The target is a DUF4440 domain-containing protein.

Target sequence: MTTPQDAIAARRKLTNKLIAAKDAARLRPFFDPRITLIAGDGSLLLGAEDVLAAFAGQFADKGFVAYVRTTEDITLDAEGARAAERGRWVGTWKDAAEQSGTYLATWKKVTGQWVIENELFVTLA

Starting nanobody, numbered sequentially along the chain: QLQLVESGGGLVQAGGSMRLSCAASRNIDNFSMGWHRQAPGKQRELVAKIGAYLTNYADSVKGRFTISRDNTKNTVYLQMNSLKVEDTAVYYCAASEKLASRRYWGQGTQVTVSS

A model of the two together, with the target as the first chain:
């Protein structure tokens, strides 16, 4: 019924919804506890707590509207246990120019659910 | 919607010390914090940057300047020792959003090192 690619894309869309709602706590189930993330400014974030703190800090900015991450491609490994995602992102603020760029992510399946293992974001504009 | 206010600048003799402070208007956990400086007729340059795990310094200030942060006070510091006339500049506090690299600047504080 639902392909792994569809399941991963749906979870990416759910993260967009939670970011727009400024709900950092509900993002936690999408991240592996030991996620590694290189953020748009090149900063290294280690573990889900670092990642969630960064989102919470961003959400405290009243001018911040949303980050929208759009999946362009998902490729599974041979065992269907991990996946590579490639996409683009756009960030918006009420009174400032948009920012945008690209991202790469790896996902892994843990007890039937896809979680983000690694991400790399690059700000291009 | 992040405001940064520098303090602690002024006139100091070469060889002296000075501590700059930068107060942020709110929580800075999602920001990489740093100090830049701009001497007359020169481009603004990075002096020091502090993140959660790494601290970077310009080669010209290594061993003399120390950046630190106190997130409970939303404040970043630059301790400047063994000051040289070449350190004369306007010093700017900077914050960069980690997720999107959007940057915020303070208005700057003048540091003048006299011989």
């Amino acid at each position: 019924m639902t392909t792994p690619q569809d399941a991963i894309a749906a979870r990416r869309k759910l993260t967009n919804k939670l970011i727009a709602a400024k709900d950092a706590a509900r993002l936690r189930p999408f991240f592996d506890p030991r996620i590694t993330l290189i953020a748009g400014d090149g900063s290294l974030l280690l573990g889900a707590e670092d990642v969630l703190a960064a989102f919470a800090g961003q959400f405290a900015d009243k001018g911040f509207v949303a980050y929208v991450r759009t999946t362009e491609d998902i490729t599974l490994d041979a065992e269907g246990a991990r996946a590579a995602e490639r996409g683009r992102w756009v960030g918006t603020w009420k009174d400032a120019a948009e920012q945008s760029g690209t991202y790469l992510a790896t996902w892994k399946k843990v007890t039937g659910q896809w979680v983000i293992e690694n991400e790399l974001f690059v700000t291009l504009a | 919607q992040l405001q940064l206010v520098e303090s602690g600048g002024g006139l100091v003799q070469a060889g002296g010390s000075m501590r700059l402070s930068c107060a942020a208007s709110r929580n800075i956990d999602n920001f990489s914090m740093g100090w830049h400086r701009q001497a007359p007729g020169k481009q603004r340059e990075l002096v020091a940057k502090i993140g959660a795990y790494l601290t970077n310094y310009a080669d010209s200030v290594k061993g003399r300047f120390t950046i630190s942060r106190d997130n409970t006070k939303n404040t970043v510091y630059l301790q400047m020792n063994s000051l040289k006339v070449e350190d004369t500049a306007v010093y700017y506090c900077a914050a960069s959003e980690k997720l999107a690299s959007r940057r915020y600047w303070g208005q700057g504080t003048q540091v003048t090192v006299s011989s």

All structures and binding changes are computed predictions, not measurements.

## Round 1

K98A reduces predicted binding relative to the starting design, which is the first reference. Lys98 in CDR3 packs against target Asp41 and Ser43 and forms backbone hydrogen bonds with Gly40 and Asp41. Alanine can still form such bonds, so altered packing or loop shape is a likelier cause. The variant has no reliable bound structure in which to check this.

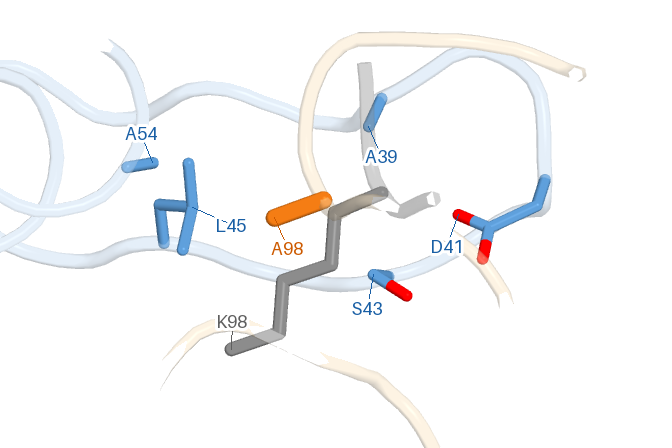
K98A, with the old side chain in gray, the new one in orange, and target residues including Asp41, Ser43 and Leu45 in blue. Here and below, any dashes link polar atoms that lie close in one sampled model; some don't hold up in repeat predictions, and the text doesn't count them.

## Round 2

Relative to the reference, Y53M+K98E weakens the modelled association. Tyr53 in CDR2 lies against target Leu46 and hydrogen-bonds to Asp50 through a side chain that methionine cannot mimic. Glutamate at binder position 98 may also be repelled by target Asp41. The complex is too uncertain to assign the loss to either mutation.

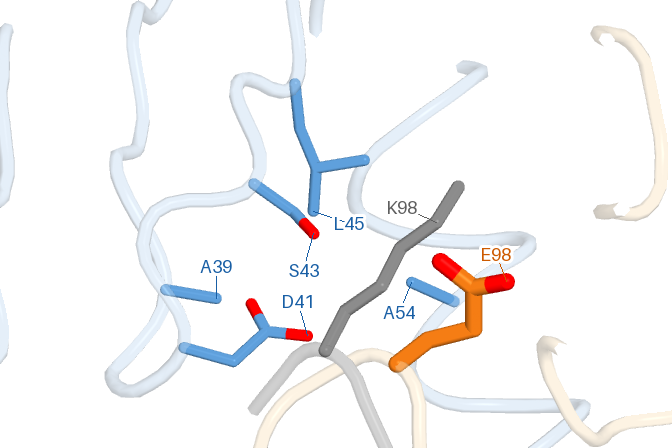
K98E beside target Asp41, Ser43 and Leu45.

## Round 3

Should the binder carry E97D+K98F, its affinity is expected to fall. Glu97 in CDR3 hydrogen-bonds to target Gln58, which the shorter aspartate may not reach. Phenylalanine puts a rigid ring where the binder's lysine meets polar target Asp41 and Ser43. Either could contribute, but the new contacts are unresolved.

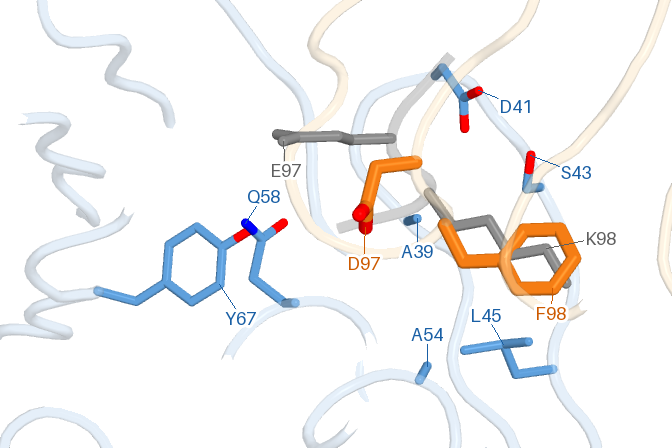
E97D+K98F with target Asp41, Ser43, Gln58 and Tyr67.

## Round 4

Following K98H+L99N, the nanobody is predicted to bind less tightly. Leu99 in CDR3 occupies a hydrophobic patch formed by target Ala54, Phe55 and Tyr67, where a polar amide would probably be costly to bury. No dependable pose emerges, and the histidine's effect cannot be separated from the asparagine's.

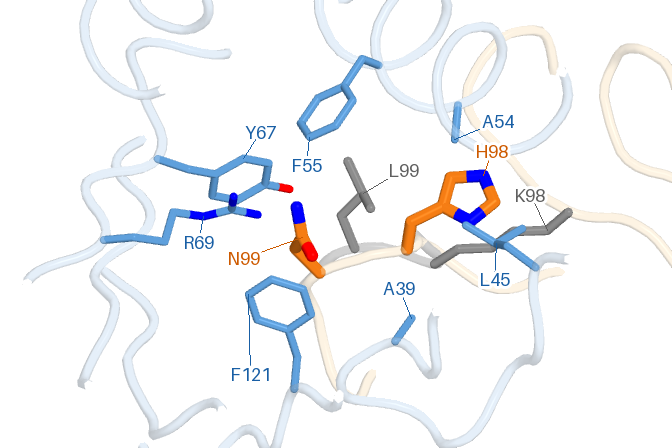
K98H+L99N with target Leu45, Ala54, Phe55 and Tyr67.

## Round 5

With R102L in place, computed binding falls. Arg102 in CDR3 rests against target Trp93. Leucine might seem a natural partner for an aromatic ring, but the variant cannot be placed with confidence. Its branched, nonpolar side chain may fit this part of the loop less well than flexible arginine.

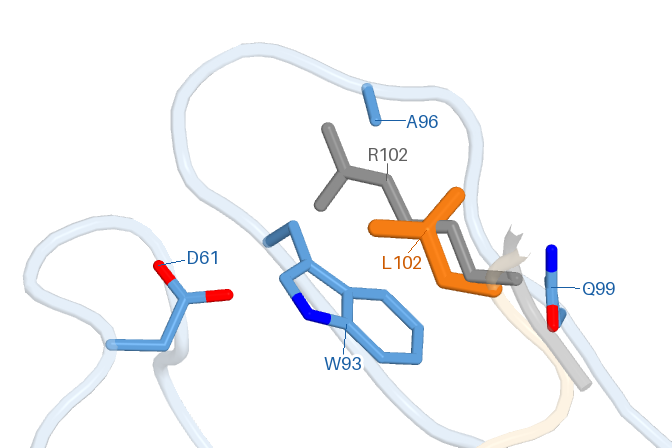
R102L near target Trp93, Ala96 and Gln99.

## Round 6

S32Y leaves the binder's predicted hold on the target looser. Ser32 in CDR1 hydrogen-bonds to target Asp41 and Ser43. Tyrosine also has a hydroxyl, but carries it much farther from the backbone on a bulky ring. Crowding is plausible, although no trustworthy structure is available to show it.

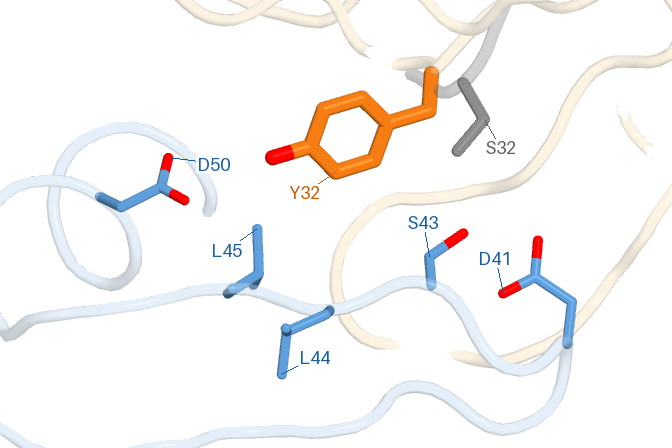
S32Y beside target Asp41, Ser43 and Leu44.

## Round 7

L99V+S101T lowers predicted binding. In CDR3, valine has less reach than Leu99 toward target Ala54, Phe55 and Tyr67. Binder Ser101 touches target Asp41 and hydrogen-bonds to Thr123, and threonine adds a methyl group there. Both mutations introduce branching next to the backbone, which could strain the loop, but the bound arrangement is uncertain.

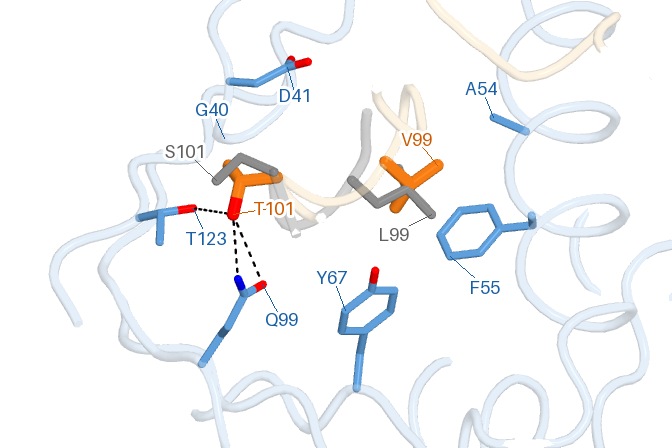
L99V+S101T with target Asp41, Phe55, Tyr67 and Thr123.

## Round 8

Compared with the reference, R26H+R102I weakens the computed association. Arg26 in CDR1 forms a salt bridge with target Asp61 and a hydrogen bond to the Gly57 backbone, which a shorter, mostly neutral histidine is unlikely to preserve. Isoleucine at binder position 102 resembles the leucine of round 5. The variant has no clear pose, and either mutation could be responsible.

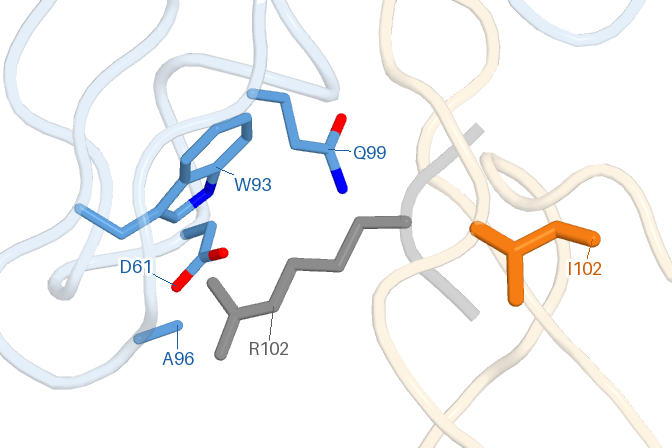
R102I near target Asp61, Trp93 and Gln99.

## Round 9

If the binder carries Y53V, its predicted affinity drops. Valine lacks both the ring and the hydroxyl with which Tyr53 engages target Leu46 and Asp50. Its own contacts cannot be established, but a small hydrophobic group appears insufficient at this partly acidic site.

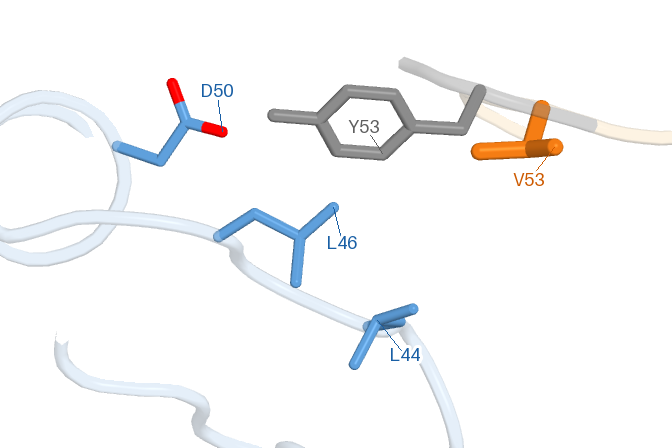
Y53V with target Leu44, Leu46 and Asp50.

## Round 10

After Y104F, the nanobody is expected to bind about as tightly as the reference. Tyr104 in CDR3 hydrogen-bonds to target Asp61, whereas phenylalanine makes no persistent contact. Elsewhere, binder Lys98 loses its backbone bonds, while Ala100 gains one to target Tyr67. The hydroxyl seems dispensable, or its loss is offset. The mutation is not carried forward.

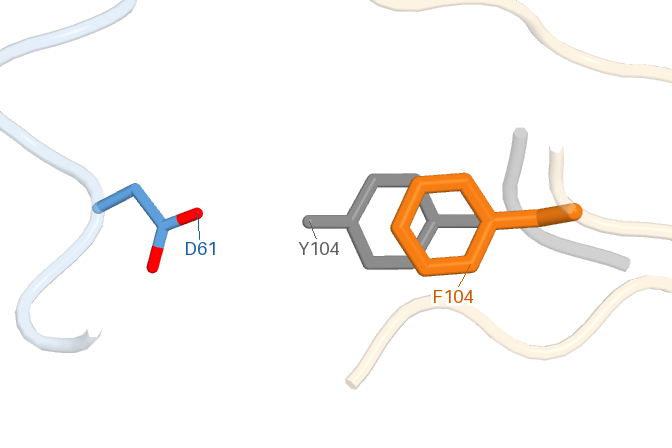
Y104F beside target Asp61.

## Round 11

With A100N, modelled binding declines. Ala100 in CDR3 sits among target Tyr67, Trp89 and Trp93, and its backbone hydrogen-bonds to Thr123. The variant yields no reliable complex. The aromatic enclosure probably suits a methyl group better than a larger side chain.

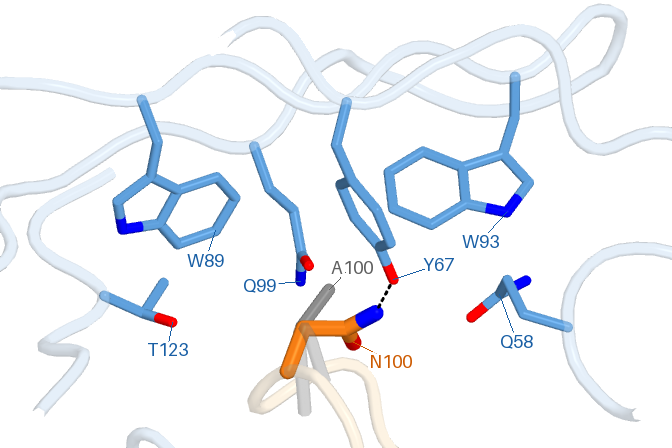
A100N among target Tyr67, Trp89, Trp93 and Thr123.

## Round 12

Y53R+K98P leaves the predicted hold on the target about as it was. Arg53 keeps the tyrosine's packing against target Leu46 and Asp50, forms a salt bridge with Asp50 and hydrogen-bonds to the Leu46 backbone. Binder Pro98 retains a backbone bond to target Gly40 and contacts Leu45 instead of Asp41 and Ser43.

Other bonds rearrange, with binder Ser96 replacing Ser32 as a partner of target Asp41. Lysine at position 98 is thus not essential in this combination, although one mutation may be compensating for the other. Neither is retained.

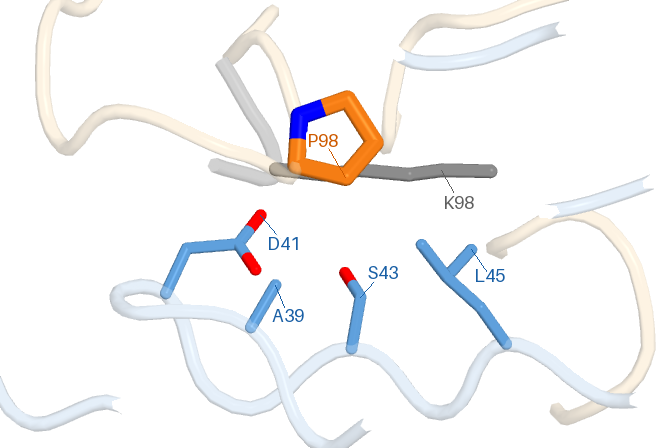
K98P with target Ala39, Asp41, Ser43 and Leu45.

## Round 13

R102S greatly boosts predicted binding, and the variant becomes the reference. The arginine's packing against target Trp93 disappears, and serine only grazes Gln99. Elsewhere, binder Lys49 gains a salt bridge with target Asp41, and binder Tyr53 extends its packing to target Leu44 and Leu45. Hydrogen bonds are also lost, including that from binder Glu97 to target Gln58.

The serine's own contact does not explain so large a gain. Given the result with leucine, a small polar residue may let CDR3 settle in a way that benefits the rest of the interface.

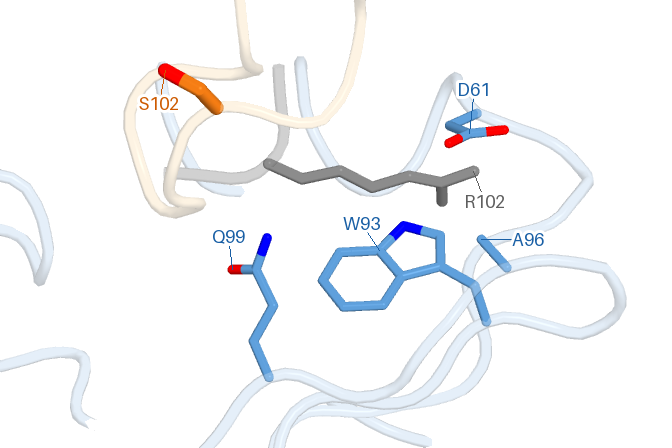
R102S near target Trp93, Ala96 and Gln99.

## Round 14

Relative to the new reference, S32Y+E97N sharply weakens the modelled association. Binder Ser32 now hydrogen-bonds to target Ser43, while binder Glu97 lies against target Gln58, close to the like-charged Asp61. Asparagine would remove that repulsion, but it comes with a tyrosine that was unfavorable alone in round 6. Its own effect is unknown, and no credible pose is obtained.

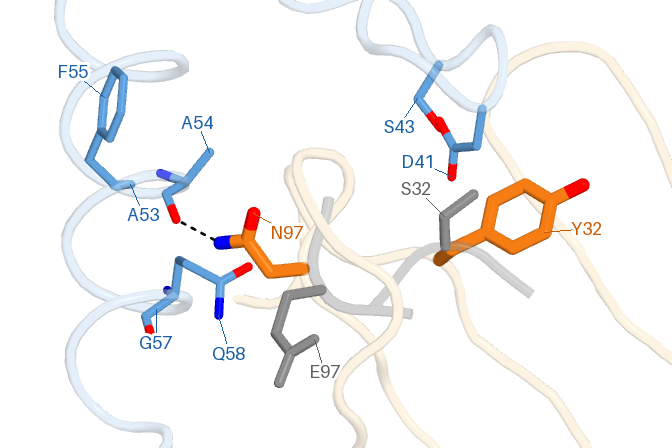
S32Y+E97N with target Asp41, Ser43 and Gln58.

## Round 15

Should the binder carry N30T+K98M, its affinity is expected to rise, and both mutations join R102S in the reference. In CDR1, Asn30 only brushes target Ala53 and Gly57, whereas threonine packs against Ala53 and Ala54. In CDR3, Lys98 contacts only target Leu45 at this stage. Methionine reaches Leu37, Leu45, Ala54, Phe55 and Tyr67 and forms a backbone bond with Gly40.

The pose shifts, placing binder Met98 on the patch that Leu99 occupies in the starting design, with Leu99 against target Tyr67, Trp89 and Phe121. Binder Glu97 no longer lies close to target Asp61, though the binder's Lys49 salt bridge is lost. Burial of a flexible, uncharged side chain is a plausible source of the gain, but neither mutation is tested alone.

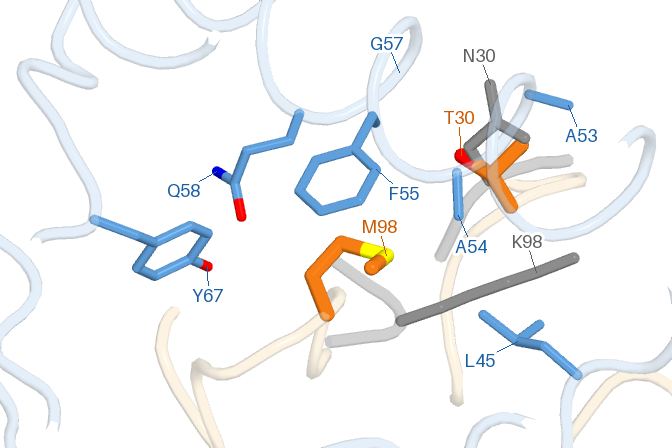
N30T+K98M, with the old binder laid onto the new pose, beside target Leu45, Ala53, Ala54, Phe55 and Tyr67.

## Round 16

Following S101Q, the nanobody is predicted to bind far less tightly. Ser101 fits against target Asp41 and Thr123, and its backbone hydrogen-bonds to Gln99. Glutamine is also polar but considerably longer, and may push CDR3 away. The variant's structure is too uncertain to confirm this.

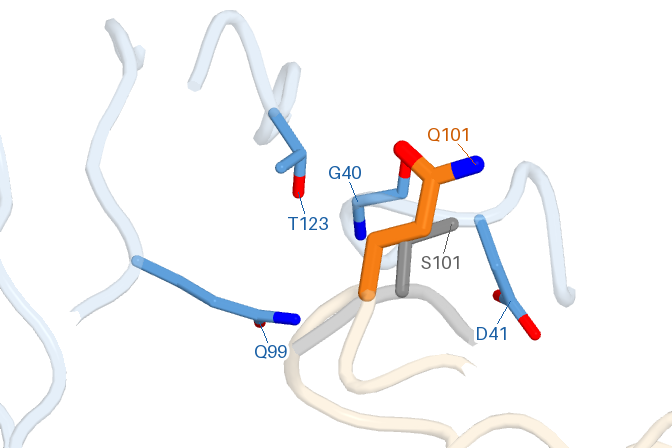
S101Q with target Gly40, Asp41, Gln99 and Thr123.

## Round 17

With S96M in place, computed binding falls steeply. Ser96 in CDR3 lies against target Asp41. Methionine would bring nonpolar bulk to a carboxylate that binder Ser32 and Ser101 also contact. It probably lacks room there, although its placement cannot be determined.

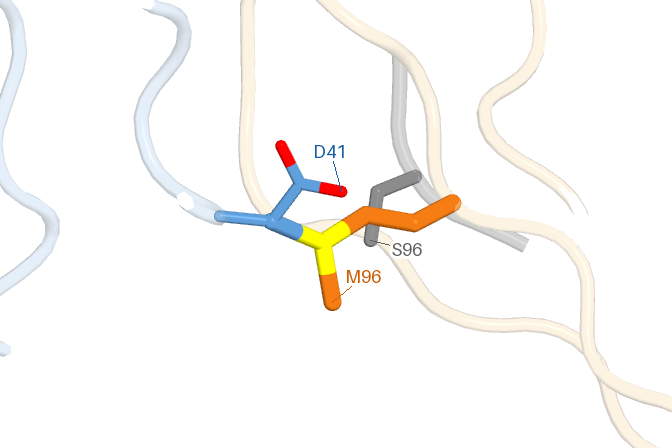
S96M beside target Asp41.

## Round 18

A100L leaves the predicted hold on the target much looser. Ala100 contacts target Trp93 and hydrogen-bonds through its backbone to Tyr67, while the leucine variant has no well-defined pose. Since polar asparagine and nonpolar leucine both fare worse than alanine, size is the likely constraint.

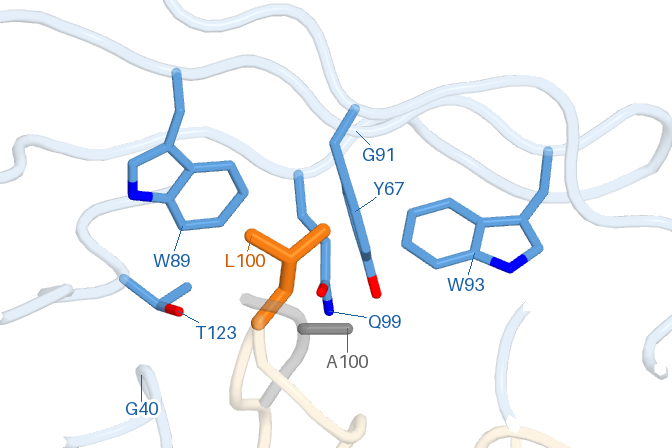
A100L among target Tyr67, Trp89, Gly91 and Trp93.

## Round 19

M98R+A100L greatly reduces predicted binding. Arginine would put a charge where Met98 meets hydrophobic target residues such as Leu45, Phe55 and Tyr67. However, A100L alone already causes a large loss, and the new contacts are unresolved, so any cost of the arginine remains an inference.

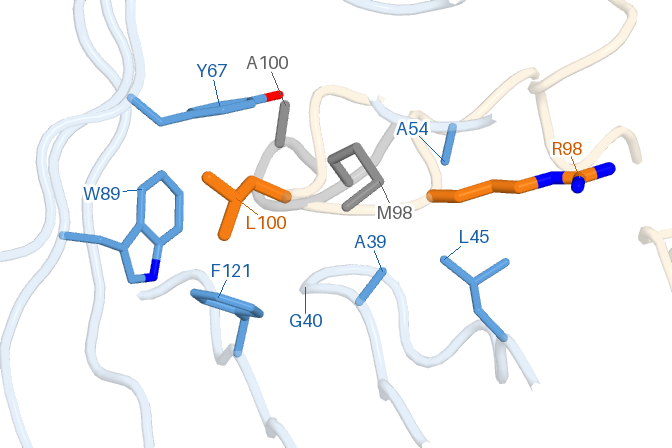
M98R+A100L with target Leu45, Ala54, Tyr67 and Trp89.

## Final design

The best design carries N30T+K98M+R102S. Its predicted binding is far better than that of the starting nanobody, and its interface is modelled with moderate confidence.

Final sequence: QLQLVESGGGLVQAGGSMRLSCAASRNIDTFSMGWHRQAPGKQRELVAKIGAYLTNYADSVKGRFTISRDNTKNTVYLQMNSLKVEDTAVYYCAASEMLASSRYWGQGTQVTVSS

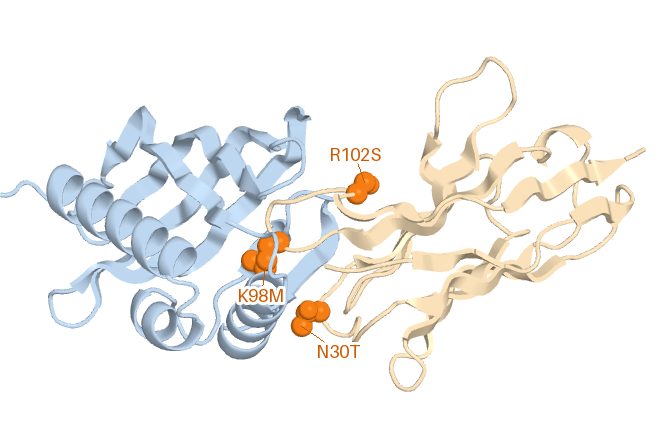
The final complex, with the target in pale blue, the binder in pale orange and the side chains of N30T+K98M+R102S as orange spheres.

The predictions favor a binder whose CDR3 covers the target's hydrophobic surface, with Met98 against target Leu37, Leu45, Ala54, Phe55 and Tyr67, and binder Leu99 against target Tyr67, Trp89 and Phe121. Around this core they favor small binder residues: alanine at 100, serine at 32, 96 and 101 near target Asp41, and serine at 102, the one mutation that improves predicted binding on its own. Binder position 53 appears to need a side chain that both packs against target Leu46 and bonds to Asp50, as tyrosine and arginine do. Threonine at binder position 30 fits against target Ala53 and Ala54, though its separate contribution is unknown.

The predictions disfavor added bulk at binder positions 32, 96, 100 and 101, a branched hydrophobic residue at 102 and a small nonpolar one at 53. Shorter or polar replacements for Leu99 and a charge in place of Met98 also look unfavorable, but that evidence comes only from paired mutations.